Mutations in a minibinder against Required for excision 1-B domain-containing protein

The target was the vertebrate Required for excision 1-B domain-containing protein, or possibly a single domain of it.

Target sequence: MAEDDVASLVHRFYTLQTERVEAYHLFEEGHRAYLRSAPNYDFPRYRQLVHEITVAFSGISRDILQIKEKLGGPSGRADLAQHLARLQEKEKEKLELTAQLQLAKQNVQDQPGEEAHVEEVRQLKHRLIQTIETISEILQDFKYDSEEIG

Starting binder sequence: SEIEELKEDFEKLEKLLKKAIDDDDIDDDTKEKFRKLLELAEKGEKKLDKFDDEDEDELTKGKIIGYFVSIVEFLTIVIAIYLDDIEDVFDKIQ

This is the structural model for those sequences.
């Protein structure tokens, strides 16, 4: 097909979202391995991971924005495009909180007597859970609207 | 070395943040976030410049380098998140 229909755009979006979930798993697993390498932190391996993860997240975000533009423009599905805009805003928050949490967890490990670091981990985990719940709601709204009568 | 690479990374991040803070197309809330990130980057670089790794054992050097790596990588990710919408501008500057 030379033109993308709504069903193809939605399928491509879910493929990209699956890749983003897998990238989060790799990021979290790599960070845990990095923390376990203490006190001889394996920073070369972790730096390579962050580079790969940054490239992956940037590419996924760019591709989803292209899908959003096609849904809101040629396809006439501004409702779906709005859900993707909301999603991308919350996914930025999720990735930022994930990175903040990683730094806070390292601070707890390196300064175990410092109560402020433990409290920061608790607060970041709470905010991350709230962000994940919002993303789930947005994805549910997108699913319901994309499964229109037909 | 890791120390020299980290110094270069801090300098690049500071340059990007300063340009973003001066960019009229970036909203005030994002600029405020970048100012806080710039403060973190400048603090980190200042601490790194004072670090004399020739006097530390390998175990202590590893912990200190790991701390600075984590700060640099945090800054890299957060800046990349907020520059996705204006990526072309920063690519042309670099």
């Amino acid at each position: 097909m030379a033109e993308d229909d709504v069903a193809s755009l939605v399928h491509r979006f879910y493929t990209l979202q699956t890749e983003r979930v897998e990238a989060y798993h790799l990021f979290e697993e790599g960070h845990r391995a990095y923390l376990r390498s203490a006190p001889n932190y394996d920073f070369p391996r972790y730096r390579q991971l962050v580079h790969e993860i940054t490239v992956a997240f940037s590419g996924i975000s760019r591709d989803i924005l292209q899908i959003k533009e096609k849904l809101g423009g040629p396809s006439g599905r501004a409702d779906l495009a709005q859900h993707l805009a909301r999603l991308q805003e919350k996914e930025k928050e999720k990735l930022e909180l994930t990175a903040q949490l990683q730094l806070a967890k390292q601070n707890v490990q390196d300064q175990p007597g410092e109560e402020a670091h433990v409290e920061e981990v608790r607060q970041l985990k709470h905010r991350l859970i709230q962000t994940i719940e919002t993303i789930s709601e947005i994805l549910q709204d997108f699913k319901y609207d994309s499964e229109e009568i037909g | 070395s890791e120390i020299e690479e980290l110094k270069e990374d801090f300098e690049k991040l500071e340059k990007l943040l300063k340009k973003a803070i001066d960019d009229d197309d970036i909203d005030d809330d994002t600029k405020e976030k970048f100012r806080k990130l710039l403060e973190l980057a400048e603090k980190g670089e200042k601490k790194l410049d004072k670090f004399d790794d020739e006097d530390e054992d390998e175990l202590t050097k590893g912990k200190i380098i790991g701390y600075f790596v984590s700060i640099v990588e945090f800054l890299t990710i957060v800046i990349a998140i907020y520059l996705d919408d204006i990526e072309d501008v920063f690519d042309k500057i670099q």

All the structures and binding effects described here were predicted by computation, and none was measured.

1. The first mutant was F74V/I81W, made on the starting binder, which served as the template, meaning the best design so far. Both positions lay in the binder's third helix, where F74 rested against target A99, Q100 and L103, and I81 against target K92 and L95. The modelled interface deteriorated sharply. The mutant could not be placed on the target with confidence, so there were no new contacts to interpret. Valine may have left a gap where the ring had been, or tryptophan may have been too bulky, but the two effects could not be separated. The template stayed as it was.

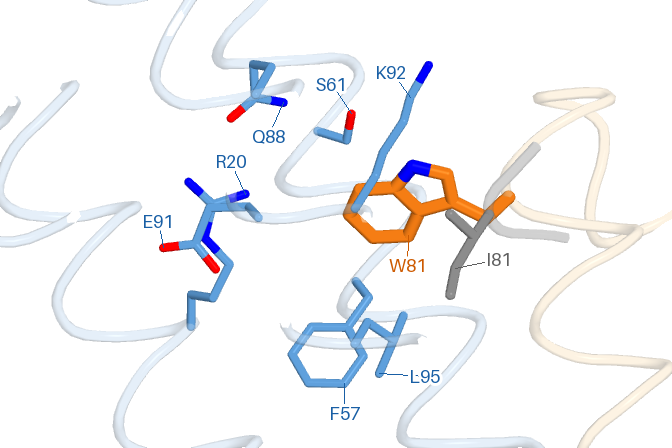
The I81W site with target residues including F57, K92 and L95, showing the old side chain in gray, the new one in orange and the target's residues in blue. Dashes in these pictures mark polar contacts in a single prediction; the text goes by what most predictions agree on, which may be fewer bonds.

2. Next came I65L, also in the third helix, where the isoleucine lay against the ring of target F43. Predicted binding was essentially unchanged. Leucine met the same ring, which suggested that either shape of hydrophobic side chain could cover it. The template kept I65.

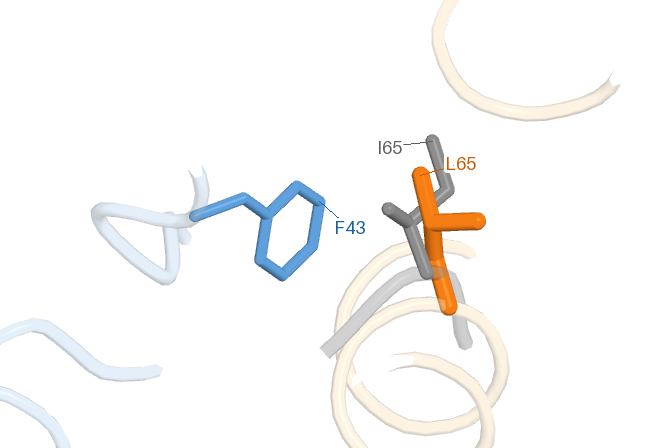
The I65L mutation beside target F43.

3. G66A/I81A altered two positions along that helix. The backbone of G66 hydrogen-bonded to target Y34 and Q106, while I81 leaned on target K92 and L95. This mutant was predicted to bind much better. A66 kept the backbone hydrogen bonds and added packing against target Y41. A81 only grazed its former partners, and binder I77 now reached target F57. Alanine favors a helix more than glycine does, and a smaller residue at 81 may have let the helix settle closer, although neither mutation was tested alone. The pair became part of the template.

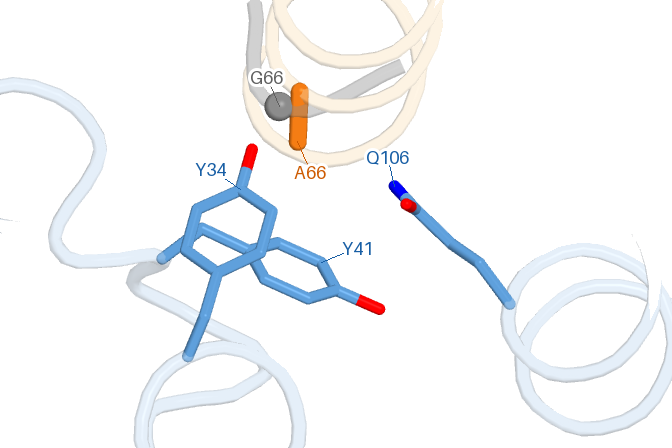
The G66A mutation with target Y34, Y41 and Q106.

4. In K33G/D84V, one mutation fell in the second helix, where K33 packed against target E96 and formed a salt bridge with it. The other fell in a loop, where D84 made only glancing contact with target S61, L65 and K92. The combination was computed to be strongly unfavorable. G33 had no lasting contact with the target. V84 did pack against target S61 and R62, and binder A66 and Y67 gained contact with target F43 and N107, respectively. Losing the charge pair and putting a flexible glycine in a helix plausibly outweighed those gains, though the valine may also have done harm. Both mutations were dropped.

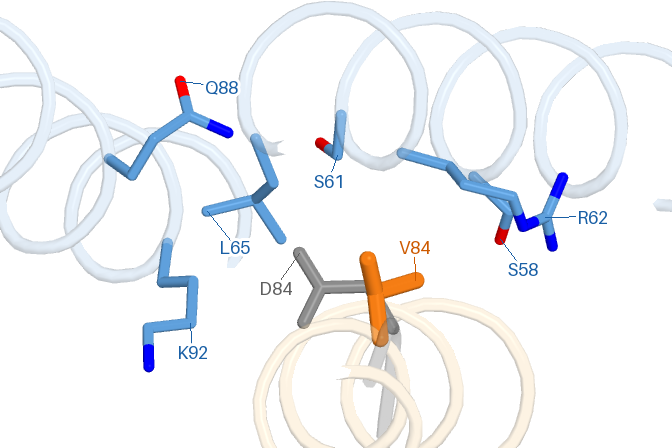
The D84V site, with target S61, R62, L65 and K92 among the residues drawn.

5. L6A shortened a leucine in the first helix that only brushed target R47. The change was expected to hurt a great deal. A6 made no steady contact with the target. Farther away, binder A66 lost its backbone hydrogen bond to target Y34 while gaining contact with F43, and binder I77 came away from target F57. The leucine's faint contact hardly explained so large an effect. More likely it supported the binder's own helical bundle, and through that the position of the third helix. L6 was retained.

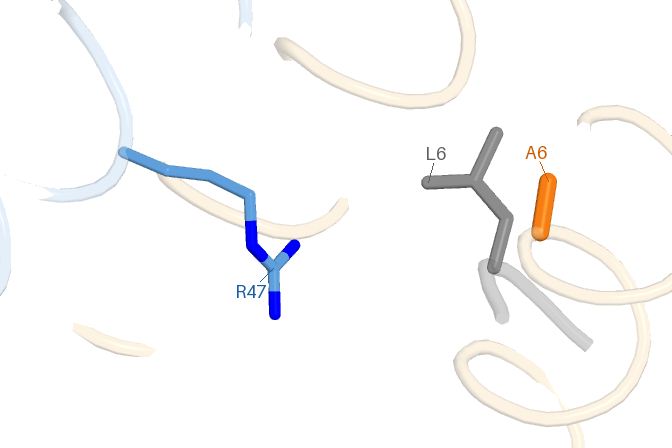
The L6A mutation near target R47.

6. Y67K replaced a third-helix tyrosine that sat at the margin of target Q106 and N107, scarcely touching either. Predicted binding was improved. The lysine formed a hydrogen bond to target N107, although binder I71 lost its packing against target L103. A flexible side chain ending in a hydrogen-bond donor seemed to suit this polar patch better than a rigid ring. Because the mutation came alone, the gain could be assigned to it, and K67 joined the template.

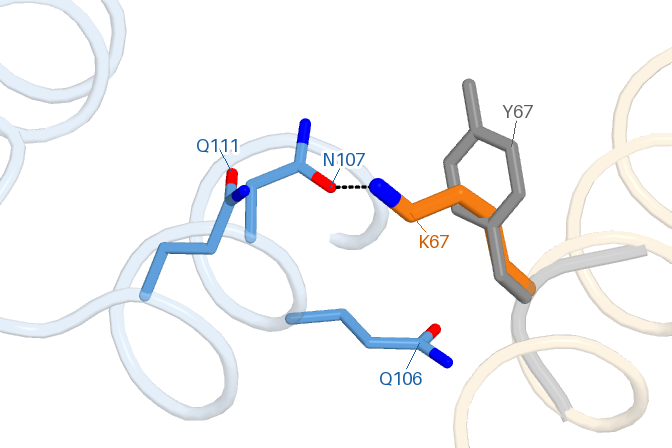
The Y67K mutation with target Q106, N107 and Q111.

7. L59E/K63R changed the early turns of the third helix. L59 lay against P39 in a target loop, and K63, in this template, made only slight contact with target Y41 and D110. The modelled interface improved. E59 still packed on P39, and R63 now rested against D110, while binder D84 lost a hydrogen bond to target S61. Arginine beside an acidic residue was chemically reasonable, although no salt bridge was identified. Glutamate might also have steadied the helix by pairing with the arginine one turn away. The contribution of each remained unknown, and both were carried forward.

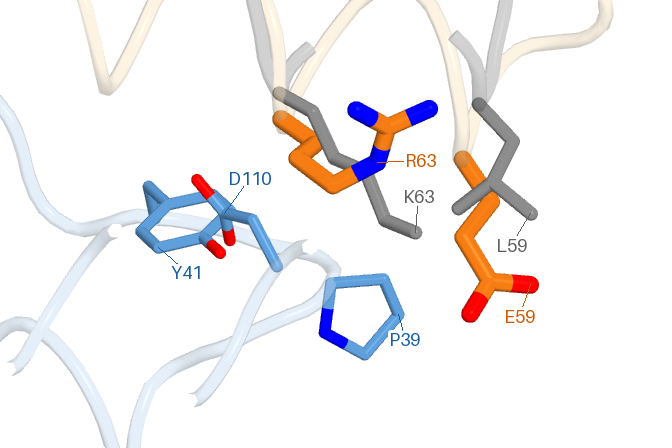
The L59E/K63R mutations with target P39, Y41 and D110.

8. D9E/I77V lengthened one side chain and trimmed another. D9, in the first helix, formed a salt bridge with target R47. I77, in the third, sat in a largely hydrophobic patch made of target F27, T54, F57 and L95. The mutant was predicted to bind about as well as the template. E9 gave up the salt bridge and barely reached R47, while V77 held on to F27 and L95 but lost T54 and F57. Those contacts were apparently dispensable here, perhaps because binder E73 offered R47 another acidic partner and valine still covered part of the patch. Neither mutation was adopted.

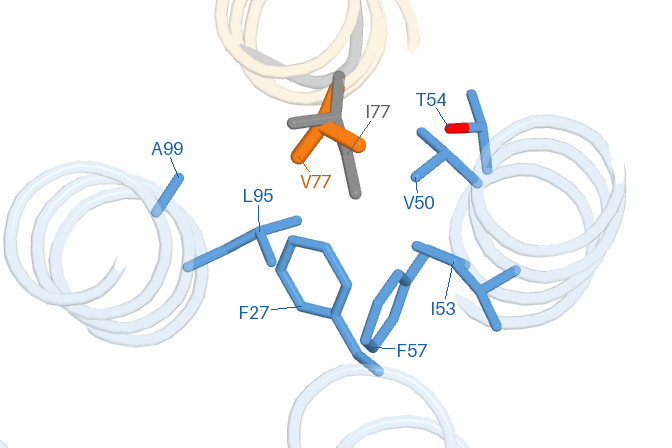
The I77V site with target F27, T54, F57 and L95 among its neighbors.

9. I77V/F90Y paired the same trimming of I77, in its hydrophobic patch, with a mutation in the fourth helix, where F90 lay across target H51, T54 and V55. The pair was computed to be roughly neutral. V77 again packed only against F27 and L95, and Y90 only against H51. The remaining contacts seemed sufficient, but they offered no advantage, and the template was left alone.

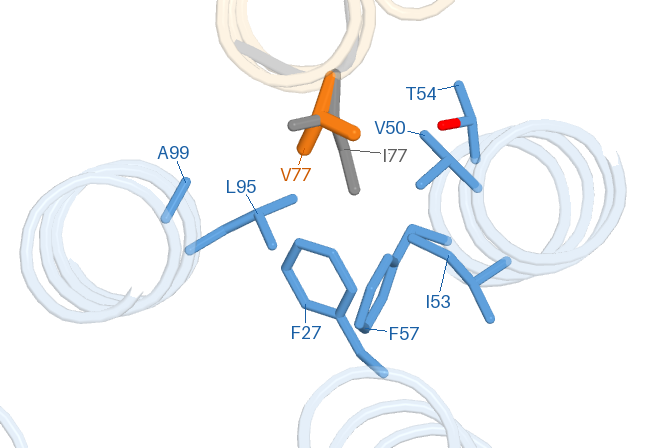
The I77V mutation, drawn with target residues including F27, V50, F57 and L95.

10. F90Y was then made by itself, adding a hydroxyl to the ring that covered target H51, T54 and V55. It was expected neither to help nor to hurt appreciably. Y90 packed against H51 and this time also hydrogen-bonded to it, but no longer lay against T54 or V55. The polar contact may simply have offset the lost packing. The template kept its phenylalanine.

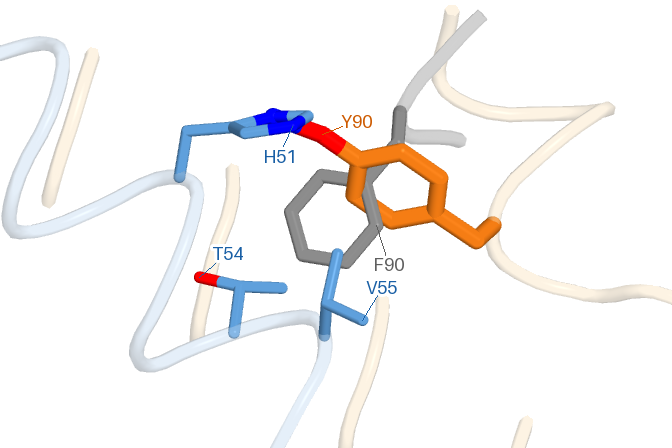
The F90Y mutation with target H51, T54 and V55, with the old binder superimposed on the new pose.

11. L6V/I77V placed valine both at L6, on the fringe of target R47, and at I77, against target F27, T54, F57 and L95. The modelled interface was of much the same quality as before. V6 grazed R47 as leucine had, and V77 retained F27 and L95. Set beside the earlier L6A, this suggested that position 6 needed some hydrophobic bulk, and that valine supplied enough where alanine did not. The template did not change.

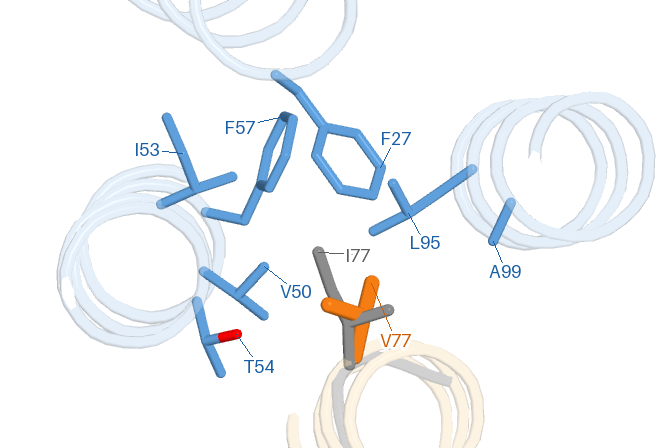
The I77V mutation facing target F27, I53, T54, F57 and L95.

12. E59L/R63H returned to the start of the third helix, where E59 touched target P39 and R63 lay against target D110. Predicted binding was reduced. The restored leucine still packed on P39, whereas H63 packed against target Y41 and hydrogen-bonded to it, leaving D110. A shorter, mostly neutral histidine was probably a poorer partner for that acidic residue, but removing the glutamate could equally have mattered. E59 and R63 stayed.

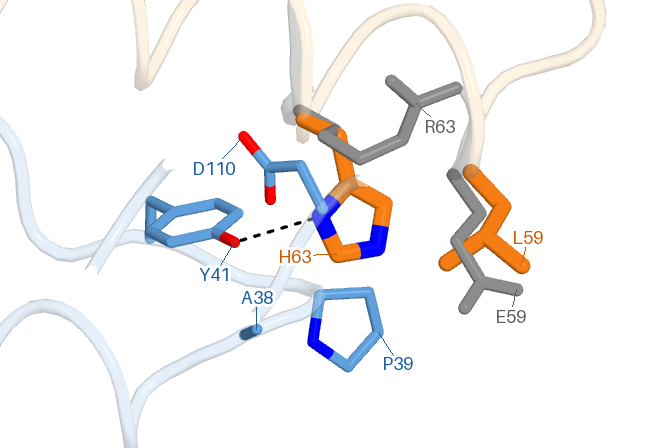
The E59L/R63H mutations with target A38, P39, Y41 and D110.

13. A80V enlarged a third-helix alanine that came just within reach of target T54 and S58. The computed effect on binding was negligible. Valine packed against T54, so there seemed to be room for it, but the added contact may have been offset by its weaker preference for a helix. A80 remained in the template.

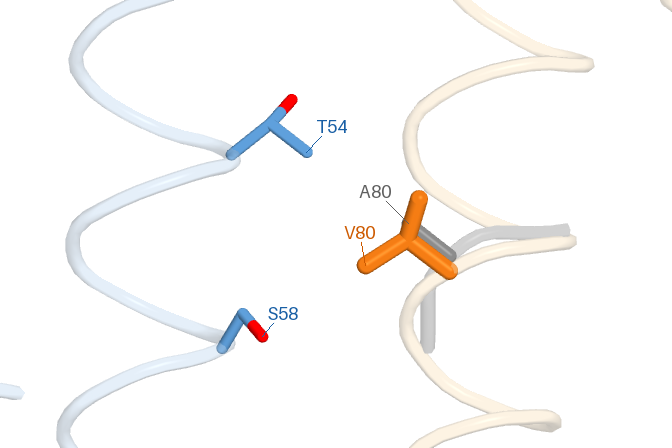
The A80V mutation beside target T54 and S58.

14. S70A/D91A removed two polar groups. S70, in the middle of the third helix, hydrogen-bonded to target Q106, while D91, in the fourth, had no persistent contact with the target. This mutant was predicted to bind worse. A70 could not make the side-chain hydrogen bond and only skimmed target L103 and Q106, and A91 stayed clear of the target. The missing hydroxyl was the likelier cause, although an indirect effect of D91A was not excluded. The template kept both original residues.

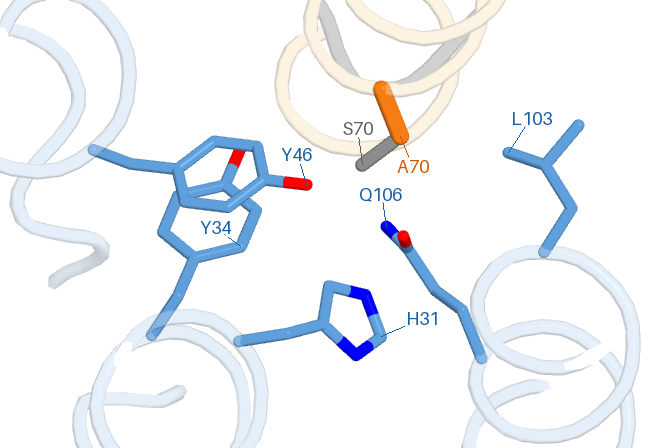
The S70A site, with target Y34, L103 and Q106 among the residues shown.

15. E2Q/E73R neutralized one negative charge and reversed another. E2, in the first helix, rested on target F43. E73, in the third, packed against target Y46, R47 and V50 and formed a salt bridge with R47. The modelled interface deteriorated severely, and the binder shifted on the target. Q2 still met F43, but R73 now lay against F27 and V50, without the salt bridge. Binder K33, R63 and V69 lost their packing on target E96, D110 and R47, respectively, while binder A81 gained contact with target K92. Repulsion between R73 and target R47 probably drove the shift, though E2Q was not tested separately. Neither mutation was kept.

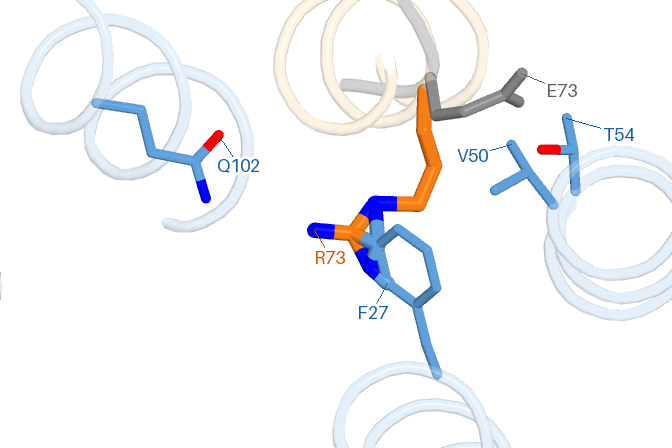
The E73R mutation with target F27, V50, T54 and Q102, with the old binder overlaid on the new pose.

The best design overall was therefore mutant 7, which carried L59E/K63R/G66A/Y67K/I81A. It was predicted to bind much better than the starting binder, and its interface was modelled with confidence.

Final binder sequence: SEIEELKEDFEKLEKLLKKAIDDDDIDDDTKEKFRKLLELAEKGEKKLDKFDDEDEDEETKGRIIAKFVSIVEFLTIVIAAYLDDIEDVFDKIQ

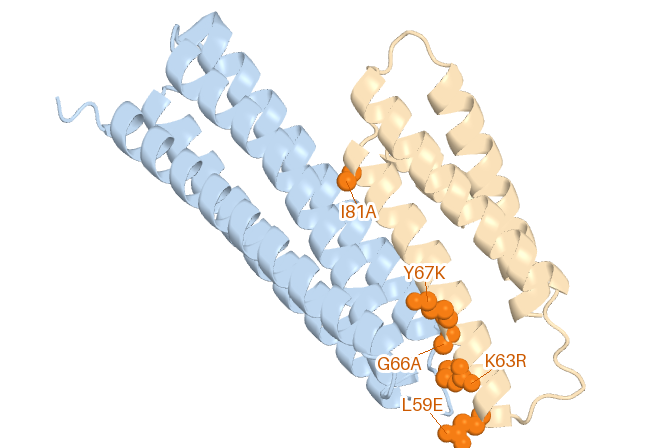
The whole final complex, with the target in pale blue, the binder in pale orange and the side chains that differ from the start as orange spheres.

For this target, the predictions favored a binder whose third helix carried most of the interface through hydrophobic packing. Binder I65 and V69 covered target F43, F74 covered target A99, Q100 and L103, and I77 sat against target F27 and L95, with F90 of the fourth helix beside target H51. Leucine at 65, valine at 77 or 80, and tyrosine at 90 were tolerated without gain. Alanines at 66 and 81 were favored as a pair.

Around that packing, the predictions favored matched polar partners: an acid at binder position 73 for target R47, lysine at 33 for target E96, serine at 70 for target Q106, lysine at 67 for target N107, and E59 together with R63 near target P39 and D110. They argued against shrinking binder position 6 to alanine. With less certainty, since these mutations came in pairs, they also argued against a positive charge at 73, glycine at 33, losing the hydroxyl at 70, leucine at 59 with histidine at 63, and a small residue at 74 combined with a bulky one at 81.